# Design review: a nanobody against S23 ribosomal protein

The target is the S23 ribosomal protein from Bacteroidia, possibly a single domain of it.

Target sequence: MRNFEELRVWQDARLLVNDIYKMTATCKDYGFKDQIQRAAVSIMNNIAEGSESGSDPLFVRYLKIAKASCGEVRSMLFLCEDLHYCSADTAISLKNRAILISSSIQKLIEYLNKSNNQESKS

Starting nanobody, numbered sequentially along the chain: EVQLVESGGGLVQPGRSLTLSCAASGSISSDDDAGWYRQAPGKQRELVAAIQNKKTFYADSVKGRFTISRDNAKNSIYLQMNSLRPEDTALYYCARDGEEDGFLRYWGQGTQVTVSS

Here is the predicted structure of the unmutated complex.
């Protein structure tokens, strides 16, 4: 298993987290800011923690948490737009990136589950 | 090992067009996800355009001006950049996700695009 820094899902999550922090830098709604920032960081950190967990089944468990956090970020971006904390175009762009990361996490989950099944054939 | 070679960068005036190309060598599937990223001096690398699961995605700042495309026969992806602006100035990188390693991203060395009068 390569280091988590080399995983595309981690790299994409890192870029999303940075953009969430940039978008919320001047936000005065501290509850919203705290919650969306925590959700975004949770994507990045659960991928890293899962990669370091030492087993593919544990990695899958962490990846499911990371995928759920993608959904939390996407949900809050609808609210972000409704409250005019960002432009509609910014919200759409960030939602689409969360969707792309979620899809990539799902592909990794399926890969790891397939590898576990392949183990039984040897 | 996969190698990616970008080309097509250069110095152009605002409002002009450029086409970036990224050719892959080595063992990589032409159906792999792919994307273009850019990094301006002193800034973080950002996603510009991507192809994932046959769908395209564009950064808000380039939507309507840039088009990503793929030519499977040449194992290449392209970025058509129209109506270029000074803020598009950056080192542009191609990225492709290798099929065999599953979840690693391969990067090219980048091609410079400079938009200046």
């Amino acid at each position: 298993m390569r280091n988590f820094e080399e995983l595309r899902v981690w790299q994409d999550a890192r870029l999303l987290v940075n953009d969430i922090y940039k978008m919320t830098a001047t936000c005065k709604d501290y509850g919203f800011k705290d919650q969306i920032q925590r959700a975004a960081v949770s994507i990045m950190n659960n991928i890293a923690e899962g990669s370091e967990s030492g087993s593919d089944p544990l990695f899958v468990r962490y990846l499911k948490i990371a995928k759920a956090s993608c959904g939390e970020v996407r949900s809050m971006l609808f609210l972000c737009e409704d409250l005019h904390y960002c432009s509609a175009d910014t919200a759409i762009s960030l939602k689409n990136r969360a969707i792309l990361i979620s899809s990539s996490i799902q592909k990794l989950i399926e890969y790891l589950n397939k590898s576990n099944n392949q183990e039984s054939k040897s | 090992e996969v190698q990616l070679v970008e080309s097509g960068g250069g110095l152009v005036q605002p409002g002009r067009s450029l086409t970036l190309s990224c050719a892959a060598s080595g063992s990589i599937s032409s159906d792999d996800d792919a994307g273009w990223y850019r990094q301006a001096p002193g800034k973080q690398r950002e996603l510009v355009a991507a192809i994932q699961n046959k769908k395209t995605f564009y950064a808000d700042s380039v939507k309507g001006r840039f088009t990503i495309s793929r030519d499977n026969a040449k194992n290449s992806i392209y970025l058509q950049m129209n109506s270029l602006r000074p803020e598009d100035t950056a080192l542009y990188y191609c990225a492709r996700d290798g099929e065999e390693d599953g979840f690693l991203r391969y990067w090219g060395q980048g091609t410079q695009v400079t938009v200046s009068s």

Every structure and every judgment of binding here comes from prediction, not measurement.

## CDR2 and its CDR3 neighbors

Taken on its own, Q to S at position 52 is predicted to disfavor binding, so the starting nanobody remains the working design. Serine shortens a polar CDR2 side chain, but neither version can be placed reliably on the target, so contacts offer no explanation.

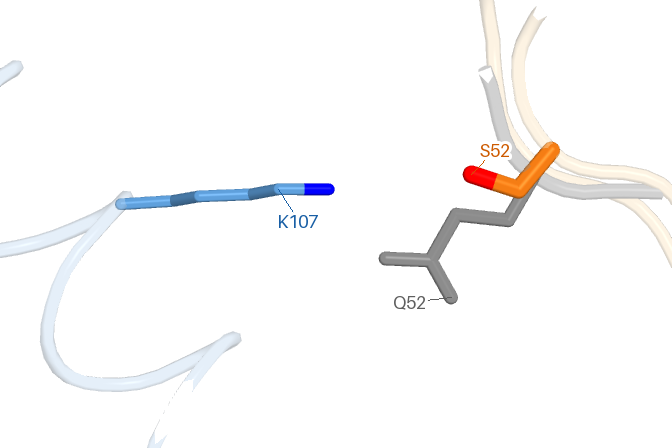
Q to S at position 52 near target K107, with the old binder laid onto the new pose, the old side chain gray, the new one orange and target residues blue. Throughout, dashed lines are the polar contacts of just the one model drawn; the text goes by what most predictions agree on, which may be fewer bonds.

With Q to F at position 52 introduced, predicted affinity falls. A large aromatic ring leaves the binding mode unresolved, just as the small hydroxyl does.

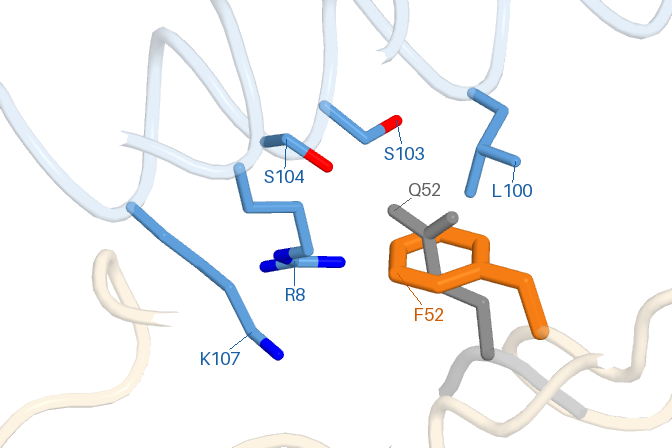
Q to F at position 52, with target R8, L100, S103, S104 and K107.

Carrying D to Y at position 97, the nanobody is expected to bind more weakly than the working design. The edit removes a negative charge from CDR3, again without a dependable pose to interpret.

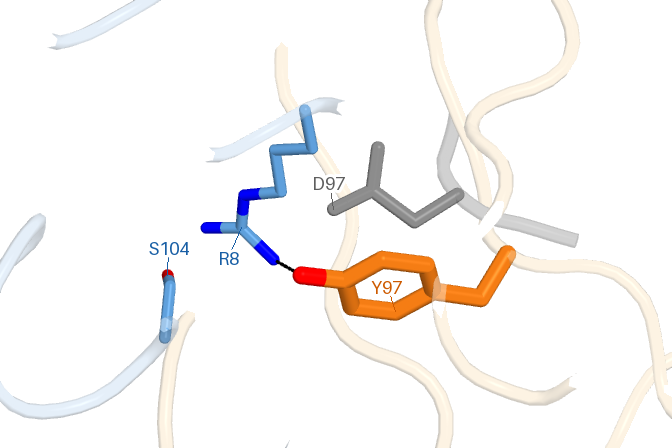
D to Y at position 97, with target R8 and S104.

The binder bearing Q to A at position 52, N to D at position 53 and F to I at position 103 underperforms the working design in prediction. Its placement is still uncertain, and the effects of the CDR2 and CDR3 edits cannot be separated.

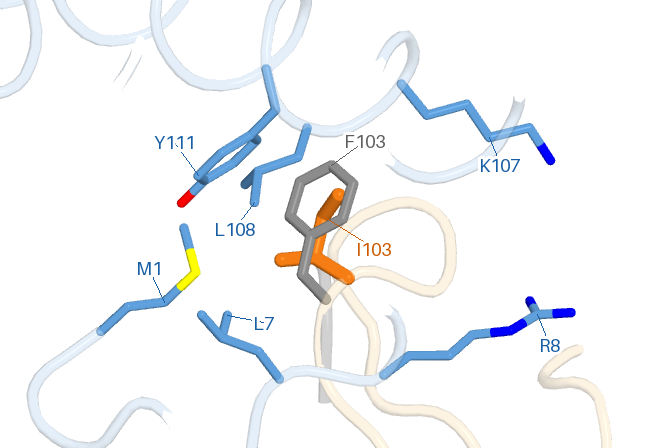
F to I at position 103, with target L7, L108 and Y111 among the residues drawn.

## CDR1 and CDR3 at the target's N-terminal end

Here's my read on D to Y at position 33 with R to Q at position 105: probably a gain in modelled affinity. A credible pose now emerges, in which binder Y33 rests against target R8 and L100, and binder Q105 also meets R8. Tyrosine offers a broad face to arginine and leucine, while glutamine removes a positive charge that could repel R8. Either may be responsible, and both enter the working design.

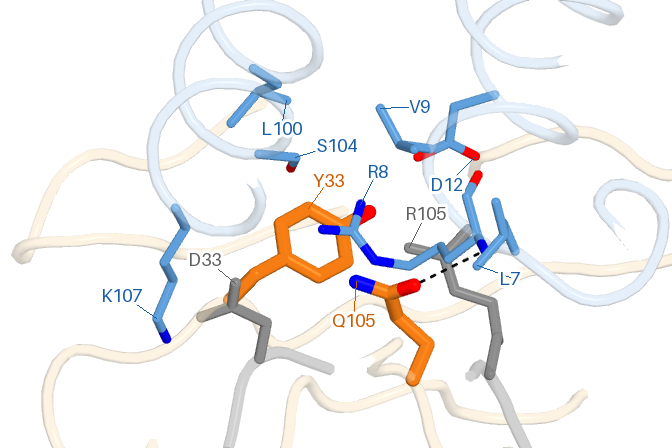
R to Q at position 105 and D to Y at position 33, with target residues including R8, D12 and L100.

Taken together, D to W at position 97 and D to M at position 101 appear to disfavor binding in the model. In the working design, binder D97 forms a salt bridge with target R8, while binder D101 only grazes target Y111. With both acids replaced, the pose becomes unreliable. Losing the salt bridge is a plausible cause, though this round does not isolate it.

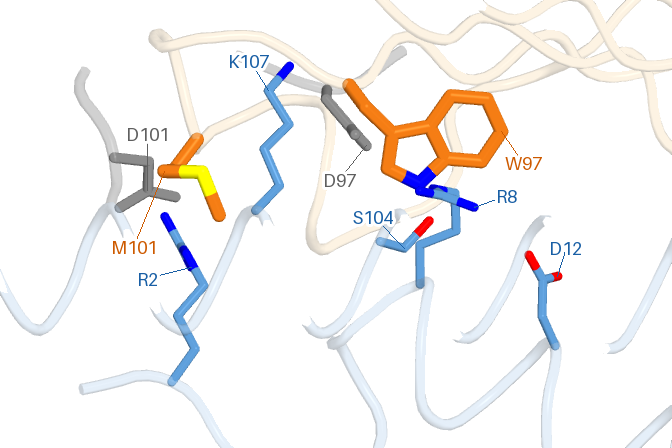
D to W at position 97 and D to M at position 101, with the variant laid onto the earlier pose near target R2, R8, D12 and K107.

With L to R at position 104 introduced, predicted affinity rises sharply, and the edit is kept. The old leucine only brushes target L7. The arginine lies against target R2, a pairing of like charges that does not explain the gain.

The benefit may come from changes elsewhere. Binder E99 replaces binder D32 as the salt-bridge partner of target K107, and binder Q44 and Q52 reach target L15 and K107, respectively. Meanwhile, binder F57 leaves target S93 and binder F103 leaves target M1.

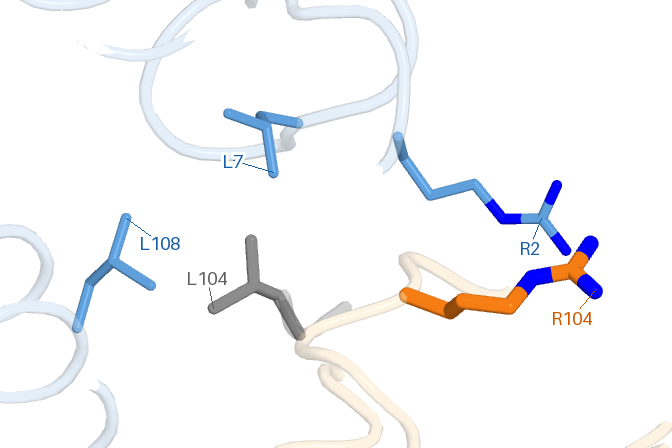
L to R at position 104, with target R2, L7 and L108.

## The loops along the target's C-terminal helix

Carrying Q to L at position 52 and K to R at position 55, the nanobody is predicted to be a stronger binder, and it becomes the working design. Binder Q52 hydrogen-bonds to target S103 and touches K107, whereas leucine settles against target L100, S103 and S104. Nonpolar contact may suit this stretch of helix better. Neither residue at binder position 55 holds a lasting contact, though an indirect contribution remains possible. Elsewhere, binder Q105 gains a hydrogen bond to the backbone of target R8, and binder R104 stops packing against target R2.

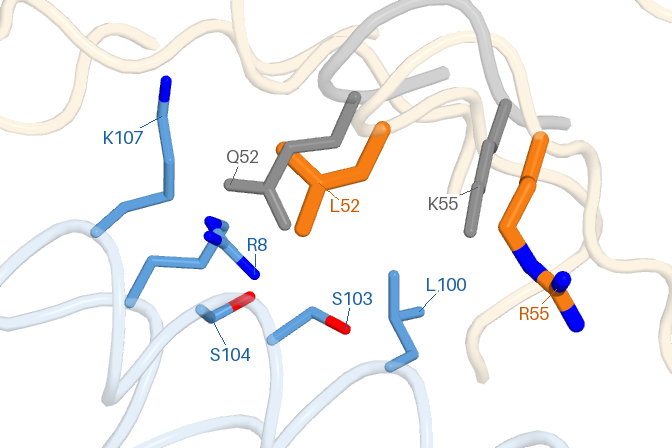
Q to L at position 52 and K to R at position 55, with target L100, S103, S104 and K107.

The binder bearing D to N at position 32, Y to L at position 33 and F to I at position 103 falls far short of the working design in prediction, and loses its defined pose. Binder D32 has no stable partner to lose. The two rings do: binder Y33 covers target R8 and L100, and binder F103 sits against target K107, L108 and Y111. Smaller branched side chains may fill these sites poorly, but no single edit can be blamed.

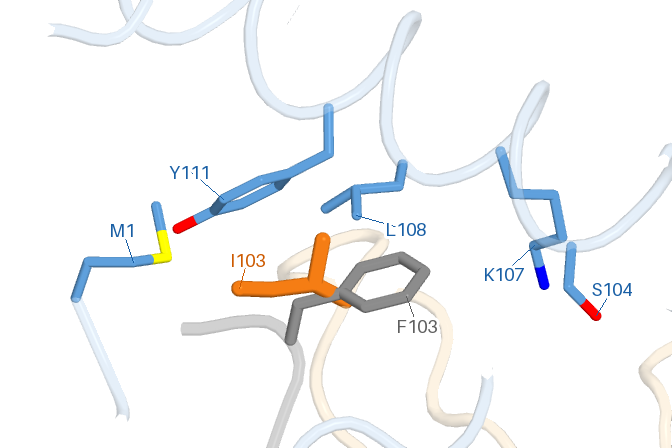
F to I at position 103, with target K107, L108 and Y111 among the residues drawn.

My read on D to N at position 32 with F to Y at position 57 is a probable loss in computed affinity. Locally, contacts grow: binder N32 hydrogen-bonds to target K107, and binder Y57 adds target R97 to the phenylalanine's contacts with N96 and L100. However, binder E99 loses its salt bridge to K107, and a neutral hydrogen bond may be a poor substitute.

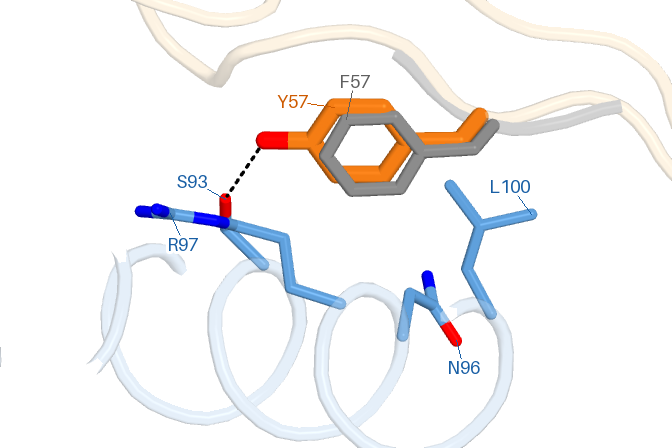
F to Y at position 57, with target S93, N96, R97 and L100.

On its own, D to N at position 101 is predicted to weaken binding. Neither side chain engages the target consistently, so removing the charge seems to act indirectly, perhaps through the shape of CDR3. Binder E99 trades its salt bridge with target K107 for contact with target Y111, and framework Y37 of the binder stops packing against target D12.

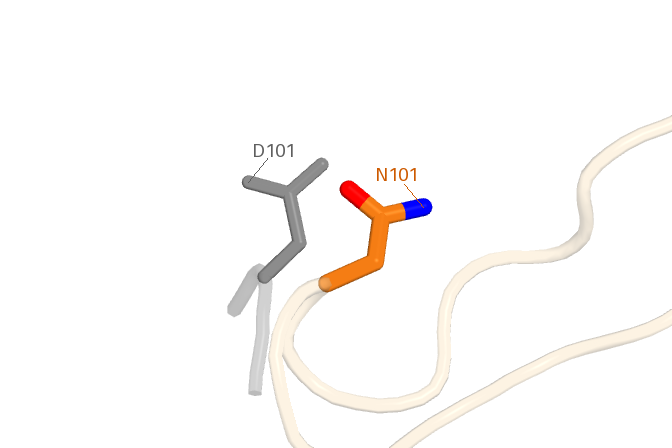
D to N at position 101, with no target residue close enough to draw.

With Y to I at position 33, E to D at position 99 and G to F at position 102 introduced, modelled affinity drops steeply. Binder I33 keeps target L100 but loses R8, and the shorter acid at binder position 99 no longer holds target K107. Where glycine only skims target Y111, binder F102 contacts target K107, L108 and Y111 and makes a backbone-to-backbone hydrogen bond with R8.

The whole pose shifts, however. Binder F103 moves from target K107 toward R2 and L7, binder R45 loses its hydrogen bond to target Q11, and binder L52 leaves target L100. The new ring's contacts apparently do not make up for these disruptions.

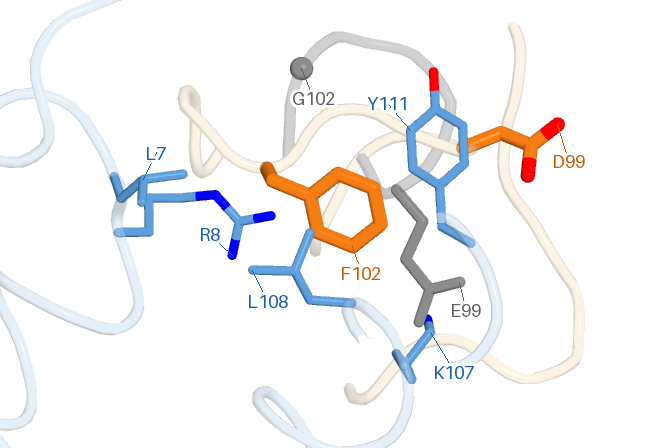
G to F at position 102 and E to D at position 99, with the old binder laid onto the new pose near target R8, K107, L108 and Y111.

## Around target R8, L100 and Y111

Carrying D to L at position 32 and Q to W at position 105, the nanobody is expected to bind less well than the working design. Binder position 32 stays unengaged. Tryptophan lies against target R8 and Q11, and its backbone bonds to that of target E6, but the glutamine's hydrogen bond to the R8 backbone disappears. So does the salt bridge from binder E99 to target K107, and either loss could matter.

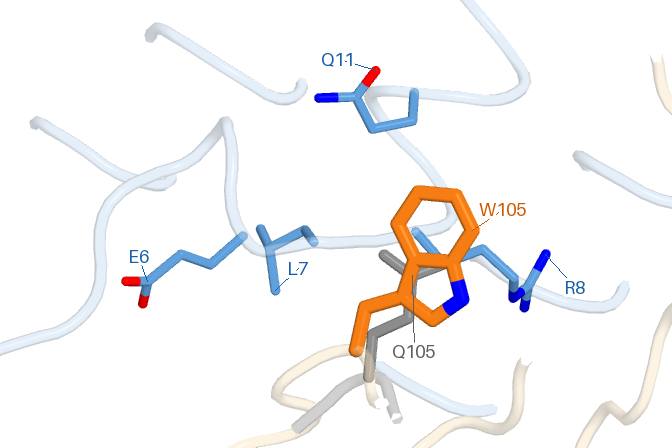
Q to W at position 105, with target E6, L7, R8 and Q11.

The binder bearing L to T at position 52, F to M at position 57 and G to P at position 102 outperforms the working design in prediction, and all three edits are carried forward. Threonine gives up most of the leucine's packing and only just reaches target L100. The flexible methionine keeps target N96 and L100 and adds R97. Proline fits against target K107, L108 and Y111, and may also stiffen CDR3 without the bulk of phenylalanine.

Binder R55 now meets target I99 and L100, and the backbone of binder Y58 bonds to target S93. Binder R104 no longer sits near the like charge of target R2, while binder Y33 and F103 release target L100 and K107, respectively. The gain belongs to the edits as a set.

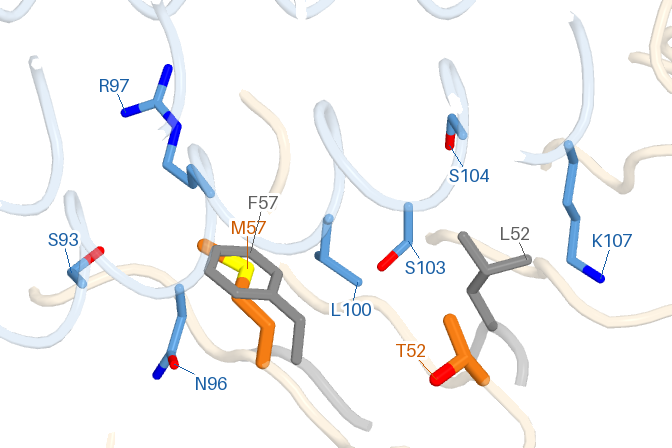
F to M at position 57 and L to T at position 52, with target residues including S93, N96, R97 and L100.

Here's my read on D to E at position 32, D to Y at position 101 and Q to W at position 105: probably a large loss in predicted affinity. In the working design, binder D32 now touches target K107, binder D101 touches target Y111, and binder Q105 bonds to the backbone of target R8. Enlarging all three leaves no trustworthy pose. Crowding is possible, but there are no new contacts to confirm it.

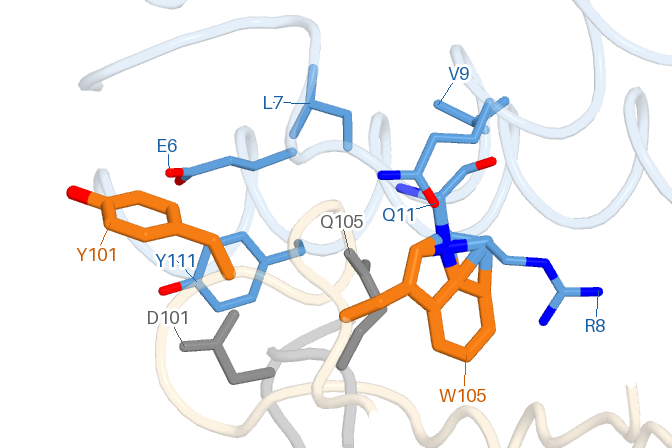
Q to W at position 105 and D to Y at position 101, with target residues including E6, R8, Q11 and Y111.

Taken as a pair, P to V at position 102 and F to M at position 103 are predicted to disfavor binding, and the working design stands. Valine keeps target L108 and Y111 but loses K107. Methionine keeps target L7, L108 and Y111 and adds M1, but misses F59 and L112, which suggests that the ring fills this hydrophobic patch better. Binder D101 gains a hydrogen bond to target Y111, while binder Y37 and W107 lose their packing against target D12 and R8, respectively.

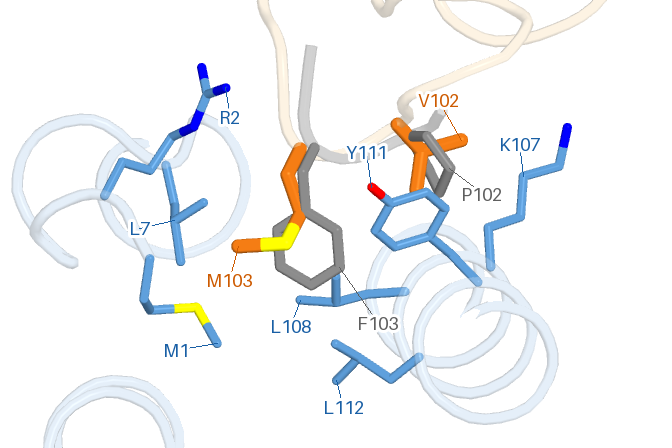
F to M at position 103 and P to V at position 102, with target M1, L7, K107, L108, Y111 and L112.

## The whole interface

The best design overall comes from round 14 and is predicted to bind far better than the start, with a confidently modelled interface. Its edited residues are Y33, T52, R55, M57, P102, R104 and Q105.

Final sequence: EVQLVESGGGLVQPGRSLTLSCAASGSISSDDYAGWYRQAPGKQRELVAAITNKRTMYADSVKGRFTISRDNAKNSIYLQMNSLRPEDTALYYCARDGEEDPFRQYWGQGTQVTVSS

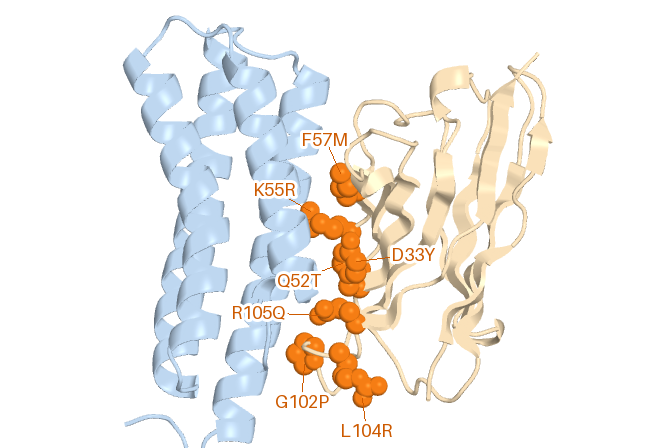
The final complex, with the target pale blue, the binder pale orange and the side chains that differ from the start as orange spheres.

The predictions favor a binder that surrounds target R8 with an aromatic ring at position 33, an acid at 97, a neutral hydrogen-bonding glutamine at 105 and framework W107. For the target's hydrophobic patch of L7, F59, L108, Y111 and L112, they favor phenylalanine at binder position 103 beside a compact proline at 102. Along target N96 to L100, they favor long, flexible side chains in binder R55 and M57, accompanied by a small threonine at 52. Most of these preferences rest on combined edits. Arginine at binder position 104 is the only gain isolated by a single edit, and its effect appears indirect.

The binder's framework carries part of the modelled interface too: Y37 and R45 hydrogen-bond to target D12 and Q11, Q44 meets target L15 and N18, D60 bonds to target T90, and K63 pairs with target D89.

The predictions disfavor designs that replace the rings at binder positions 33 and 103 with aliphatic side chains, remove the acids at 97 or 101, or put tryptophan at 105. Several losing variants also break the salt bridge from binder E99 to target K107, although it is not among the final design's contacts. Extra contacts at an edited position often come with a predicted loss when established ones give way elsewhere.